Side-chain swaps in a minibinder against a hydrogenase maturation protease

The site on this hydrogenase maturation protease, from an Armatimonadota bacterium, posed a problem of mixed chemistry. Nonpolar side chains lay among tyrosines, a histidine and a glutamate, so a binder had to cover greasy surface while accommodating the polar groups beside it. All structures and binding effects described here were inferred by computation, not observed in experiments.

Target sequence: MNRYPEANMTCPILVIGYGNTLRQDDGFGWWVAERLIEEPVDGVEVIACHQLTPELADPLSRCRIAVFVDARDGEPVGKLDWETVAATPSANASFTHSVGPAELCYIAQAVYGSAPAQAYLLTVKSVHFEHKEKPSPEVEKAVERATAMIRRFALRVAGGESPVSLPLEGDRLLDHHDV

Starting minibinder sequence: MIRLSRSGGSFELEYLVENPETGEFELRTFTIESLDDYMEAFFEVLEALERGEISRAEARALVEILFEIKRELER

Computed backbone of the complex, before any changes:
């Protein structure tokens, strides 16, 4: 019963951008979400927050596609990666008192009876997590690139294309002579 | 049955669970005074749903109450 997806139940795409804007590049996801809120995209709803919380399972239960946007520790700085998210329960969710994208999708299905048909995680790599409210130059450029990627993704989804075909553009940020 | 009571900055949440194999009912109680308590209660409700001890409708009602408690704790 609860595994039967309903096409176009509420919104086509929900973008959740999260991170601590007081910790430099950890704010990447929040800033991408901010850009999409400031210049809205048809078929995209956006939530900007500082961390993921269980309450987000409610809006996740009402979207067809979810895109989580976050920063990840590592190099090369500014590299973008796009990956799929599978709903899974956390083995120690109650003990760790934290939720991730996979757990949220699981909670949406378990509690609300519906979860996104596809969920994705878009990340930027960085090693710059100082007590600063501005991103590093590389990640600042990555915010604009990630925003553009999400806009193109939304247009292709509206045109009926498969969401799995979006490019992962992170490698090109390190190769400034790729032209 | 779901009951919520308040005393100062403390919340007491009570609800019935049912053993899916025997049909016996048990009263569960959570005292919630912090965000840590809230998270423990939230995941216990999720686990009760997974064990078949409460219905999805009951789990939804409980988590909505927990979301309100969290908002009160953050005021």
């Amino acid at each position: 019963m609860n595994r039967y997806p309903e096409a176009n139940m509420t919104c086509p795409i929900l973008v959740i951008g999260y991170g601590n804007t007081l910790r430099q590049d950890d704010g990447f996801g929040w800033w991408v979400a901010e850009r999409l809120i400031e210049e809205p995209v048809d078929g995209v709803e956006v939530i900007a927050c500082h961390q993921l919380t269980p309450e987000l399972a409610d809006p996740l239960s009402r979207c067809r596609i979810a895109v989580f946007v976050d920063a990840r520790d590592g190099e090369p700085v500014g590299k973008l990666d796009w990956e799929t998210v599978a709903a899974t329960p956390s083995a120690n969710a109650s003990f760790t008192h934290s939720v991730g994208p996979a757990e949220l999708c699981y909670i949406a299905q378990a509690v609300y009876g519906s979860a996104p048909a596809q969920a994705y995680l878009l990340t930027v790599k960085s090693v710059h997590f100082e007590h600063k409210e501005k991103p590093s130059p590389e990640v600042e450029k990555a915010v604009e690139r990630a925003t553009a990627m999400i806009r193109r993704f939304a247009l292709r989804v509206a045109g009926g294309e498969s969401p799995v075909s979006l490019p992962l553009e992170g490698d090109r940020l390190l190769d400034h002579h790729d032209v | 049955m779901i009951r919520l009571s308040r005393s100062g900055g403390s919340f007491e949440l009570e609800y019935l669970v049912e053993n899916p194999e025997t049909g016996e009912f048990e009263l569960r109680t959570f005292t919630i005074e912090s965000l840590d308590d809230y998270m423990e209660a939230f995941f216990e409700v999720l686990e009760a749903l997974e064990r078949g001890e409460i219905s999805r409708a009951e789990a939804r009602a409980l988590v909505e109450i927990l979301f309100e408690i969290k908002r009160e704790l953050e005021r």

At the start, the binder's first helix laid M39, F42, F43, L46 and L49 along target residues including P54, Y106, I107 and V111. Its second helix set R56 and R60 against target V111, and F67 and K70 against target E55. Each design was made from, and compared with, the best one so far, called the parent. All swaps were in the binder.

1. Note on E47G with R60K: the pair improved predicted affinity. E47, in the first helix, had only grazed target S94, and glycine made no lasting contact. In the second helix, R60 had lain against target V111 and Y112, while lysine kept the positive charge and touched only Y112. These contacts did not explain the gain, and neither swap could be credited alone. This design became the parent.

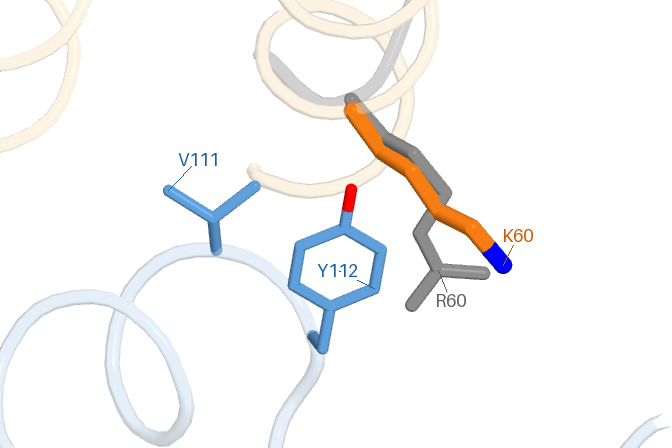
Close-up of R60K beside target V111 and Y112, with the old side chain gray, the new one orange and target residues blue. Here and below, any dashes link polar atoms that lie close in one sampled model; only those that persist from model to model count as bonds in the text.

2. F42M, L49I and F67Y together likely disfavored complex formation strongly. In the parent, F42 had covered target P54 and I107, L49 had met target A110 and V111, and F67 had rested on target P54 and E55. The new design could not be placed reliably on the target, so its contacts were unknown. Keeping the side chains largely hydrophobic had apparently not been enough. The parent stayed.

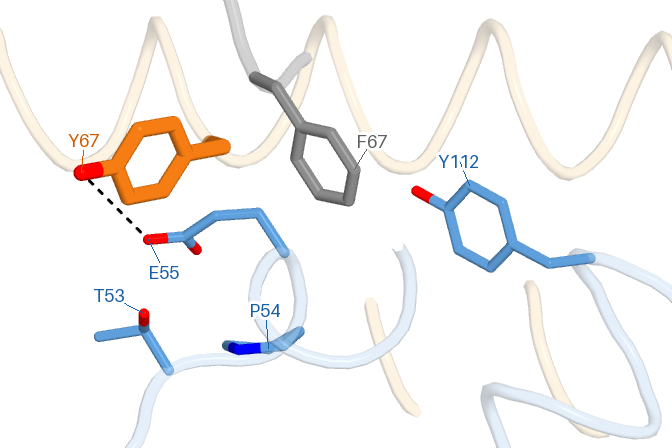
Close-up of F67Y with target T53, P54, E55 and Y112.

3. The combined F43E and R56E change hurt predicted binding badly. F43, in the first helix, had touched target A93. R56, in the second, had hydrogen-bonded to the backbone of target A110 and lain along target V111 and G113. No dependable binding arrangement emerged. Glutamate plausibly suited neither spot, being costly to bury and unable to donate a hydrogen bond to a backbone carbonyl. Both swaps were dropped.

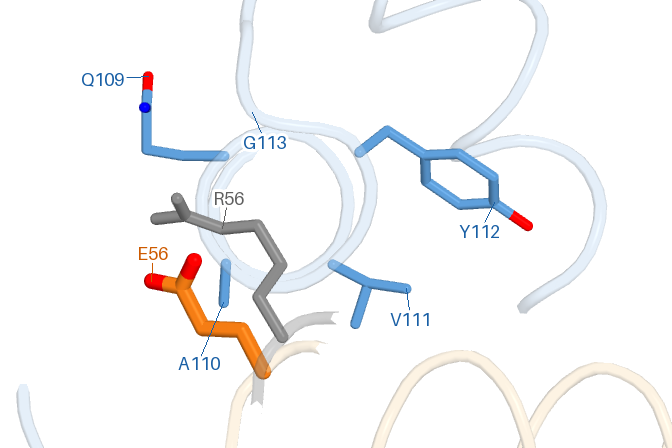
Close-up of R56E with target Q109 through G113.

4. Following L46W, K60W and F67R, the binder was expected to hold the target far less tightly. L46 had touched target Y106, and tryptophan reached target F95 and I107 as well. W60 kept lysine's contact with target Y112. R67 left target P54, stayed on E55 and formed a salt bridge with target D58. The added contacts did not account for the loss, though the bulky rings may have disturbed how the helices sat. The parent was retained.

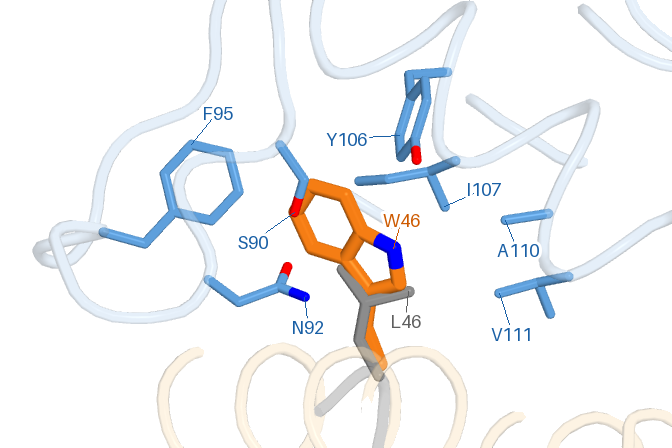
Close-up of L46W with target S90, N92, F95, Y106, I107, A110 and V111.

5. Note on F67N: this swap improved predicted affinity. Phenylalanine had rested on target P54 and E55, whereas asparagine stayed against E55 and hydrogen-bonded to target Y112. Binder Y38 and F43 now settled on target P54, and Y38 traded its hydrogen bond with the target E55 side chain for one with the backbone. A small, neutral amide seemed to suit this polar edge while letting other rings cover the proline. N67 was carried forward in the new parent.

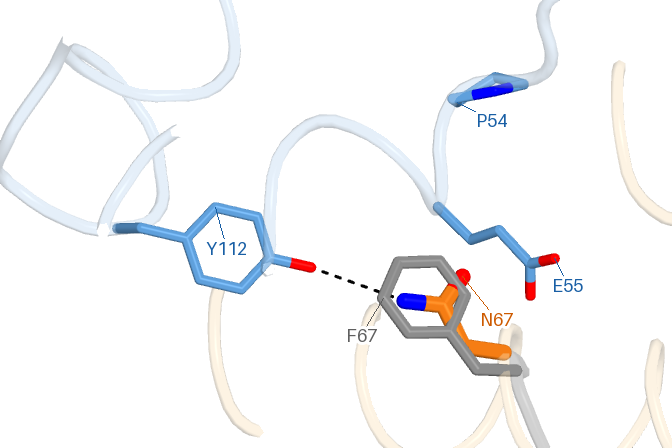
Close-up of F67N with target P54, E55 and Y112.

6. F43I with N67D likely disfavored complex formation by a wide margin. F43 had spanned target P54, A93, S94 and I107, but isoleucine touched only target F95. D67 lost the hydrogen bond to target Y112 and brought a negative charge close to target E55. Binder L46 and L49 also lost contact with target Y106 and V111, respectively. Poorer packing and charge repulsion were both plausible causes, and the pair was discarded.

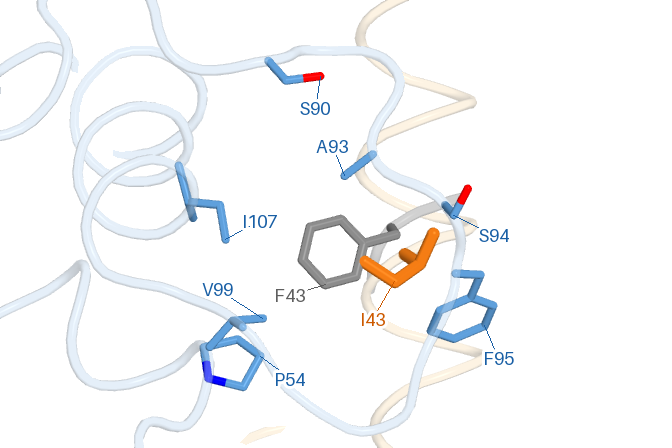
Close-up of F43I with target P54, S90, A93, S94, F95, V99 and I107.

7. The N19D, F30H and E68A change helped predicted binding. Positions 19 and 30 lay in the binder's second and third strands, and 68 in its second helix. None made sustained contact with the target before or after, so the interface offered no explanation. An indirect effect through the binder's fold was possible. All three swaps passed into the new parent.

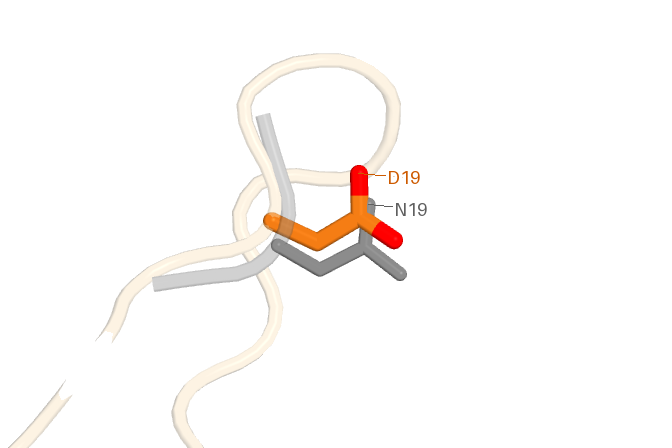
Close-up of N19D, with no target residue near enough to be drawn.

8. Following L35V and R56Q, the binder was expected to bind about as tightly as the parent. L35, in the first helix, had brushed target Q51, and valine made no lasting contact. Q56 gave up arginine's hydrogen bond to the target A110 backbone and only skimmed target Q109 through G113. That bond therefore looked dispensable, at least alongside V35. The parent was kept.

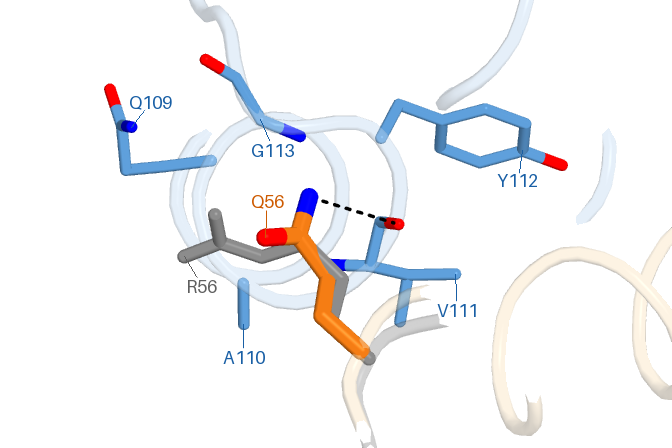
Close-up of R56Q with target Q109 through G113.

9. Note on L49A, R56A and K70H: together they greatly weakened predicted affinity. Both alanines fell short of the target, leaving behind the contacts that L49 and R56 had made around target A110 and V111. H70 still touched target T53 but lost lysine's salt bridge with target E55. Binder V63 also came away from target Y112. Loosening both ends of the interface at once probably caused the decline, and the parent stayed.

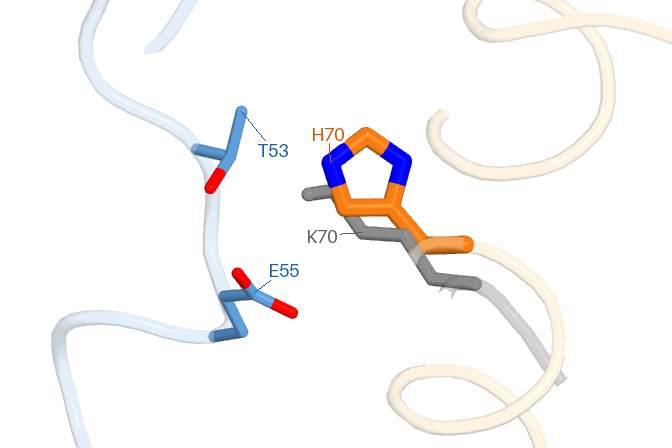
Close-up of K70H with target T53 and E55.

10. D36Q, L46V and V63M likely disfavored complex formation markedly. Q36, in the first helix, touched target H97 as aspartate had. L46 had lain on target Y106 and I107, but the shorter valine merely grazed target V111. V63, in the second helix, had met target V111 and Y112, and methionine kept only V111. Binder N67 lost its hydrogen bond to target Y112 too. Thinner coverage of this hydrophobic stretch was a reasonable explanation. None of the swaps was kept.

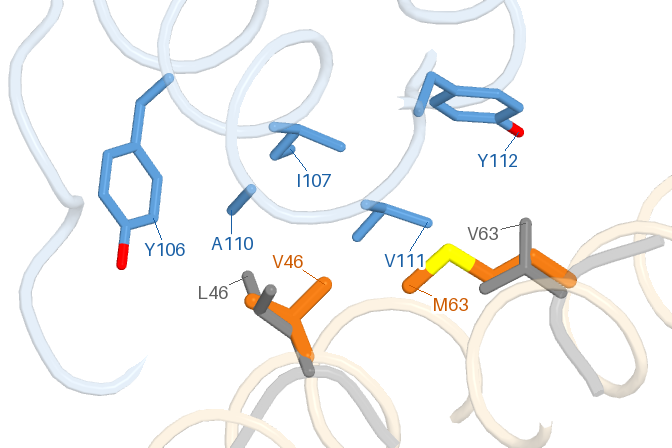
Close-up of L46V and V63M with target Y106, I107, A110, V111 and Y112.

11. The F42Y and N67R change hurt predicted binding. Y42 preserved phenylalanine's contacts with target P54 and I107 and added a hydrogen bond to the P54 backbone. R67 exchanged the hydrogen bond to target Y112 for a salt bridge with target D58. Binder E64 now bonded to target Y112 but sat near the like-charged D58, while binder Y38 left target P54. These rearrangements may have outweighed the new polar bonds. The parent was retained.

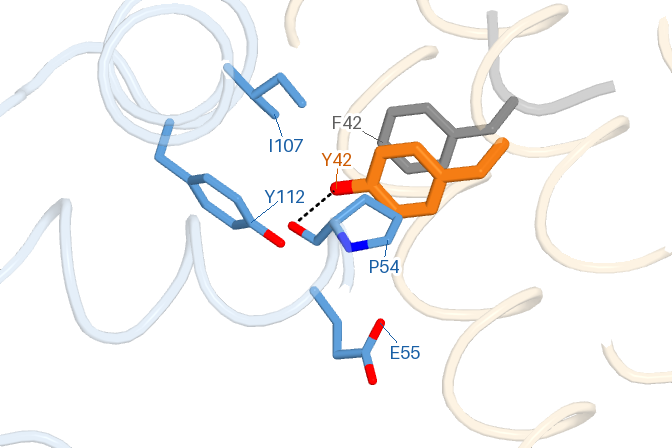
Close-up of F42Y with target P54, E55, I107 and Y112.

12. Following F25E, the binder was expected to bind about as well as before. Neither side chain at this position in the third strand made lasting contact with the target, which probably explained why so drastic a change in chemistry mattered so little. The swap was not carried forward.

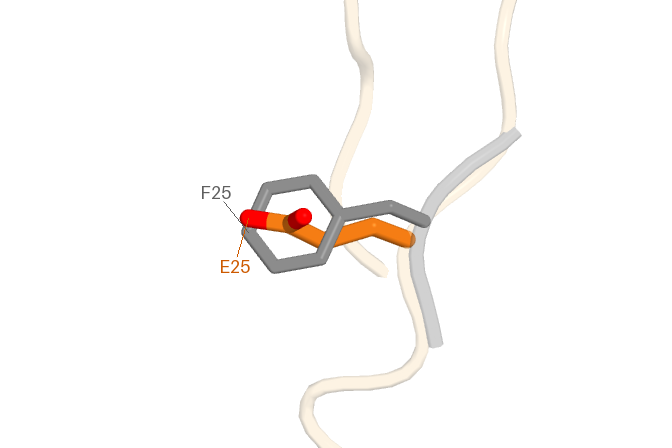
Close-up of F25E, with no target residue near enough to be drawn.

13. Note on Y38I, R56W and N67I: the set sharply weakened predicted affinity. In the parent, Y38 had hydrogen-bonded to the target E55 backbone, R56 to the target A110 backbone, and N67 to target Y112. The new design had no trustworthy position on the target. Isoleucine side chains cannot form hydrogen bonds and tryptophan is much broader than arginine, but the cause could not be isolated. The parent stayed.

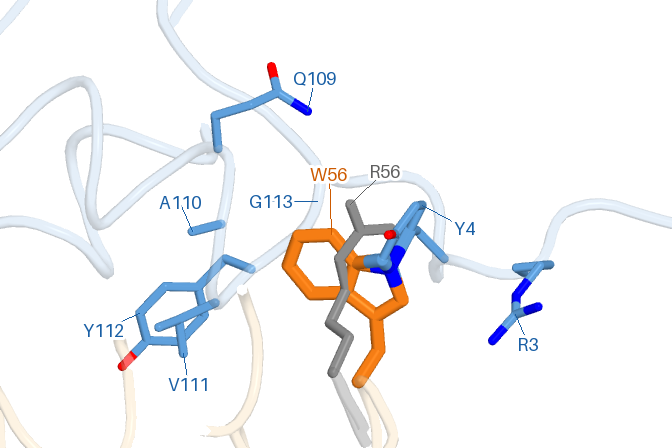
Close-up of R56W with target R3, Y4 and Q109 through G113.

14. F42L with F43A likely disfavored complex formation strongly. L42 kept target P54 but no longer reached target I107. F43 had covered target P54, A93, V99 and I107, whereas alanine met only target F95. Binder L46 also lost contact with target Y106, and binder E50 lost its hydrogen bond to it. Removing the neighboring rings seemed to unseat the first helix, and both swaps were dropped.

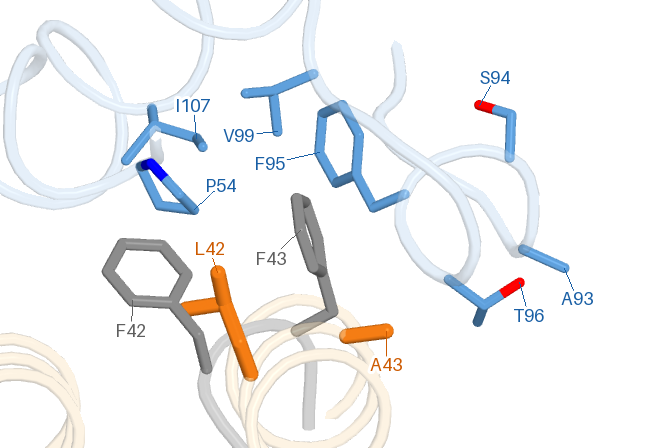
Close-up of F43A and F42L with target P54, A93, S94, F95, T96, V99 and I107.

15. The A59M change hurt predicted binding severely. A59, in the second helix, had only brushed target V111, and methionine pressed against it. However, binder L46 lost target Y106 and I107, and binder L49 lost V111. The longer side chain probably acted as a wedge, making its own contact at its neighbors' expense. The parent was kept.

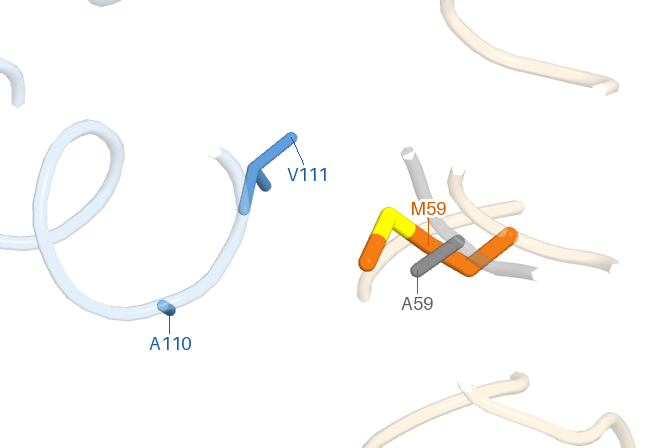
Close-up of A59M with target A110 and V111.

Design 7 was the best overall, carrying N19D, F30H, E47G, R60K, F67N and E68A. It was predicted to bind far better than the starting minibinder, and its interface was modelled with confidence.

Final sequence: MIRLSRSGGSFELEYLVEDPETGEFELRTHTIESLDDYMEAFFEVLGALERGEISRAEAKALVEILNAIKRELER

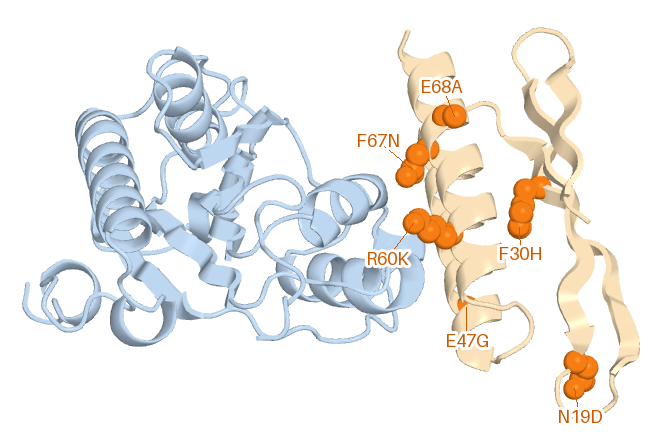
The whole final complex, with the target pale blue, the binder pale orange and side chains that differ from the start shown as orange spheres.

For this target, the predictions favored a closely fitted hydrophobic core. Binder F42 and F43 put aromatic rings on target P54 and I107, with Y38 and M39 also covering P54. Leucines at 46 and 49 and valine at 63 covered the target stretch from Y106 to Y112. Most of these positions were changed only alongside others, so their individual importance remained uncertain.

Around that core, the predictions favored polar partners: a small, neutral amide at binder 67 for target Y112, lysine at 70 for target E55, and E50 for target Y106. Binder 56 accepted arginine or glutamine, while 59 did better with a small side chain. The predictions argued against bulk at 59 and, less directly, against resizing L46, removing the rings at 42 and 43, or placing an acid beside target E55. Extra contacts tended not to pay when they displaced existing packing.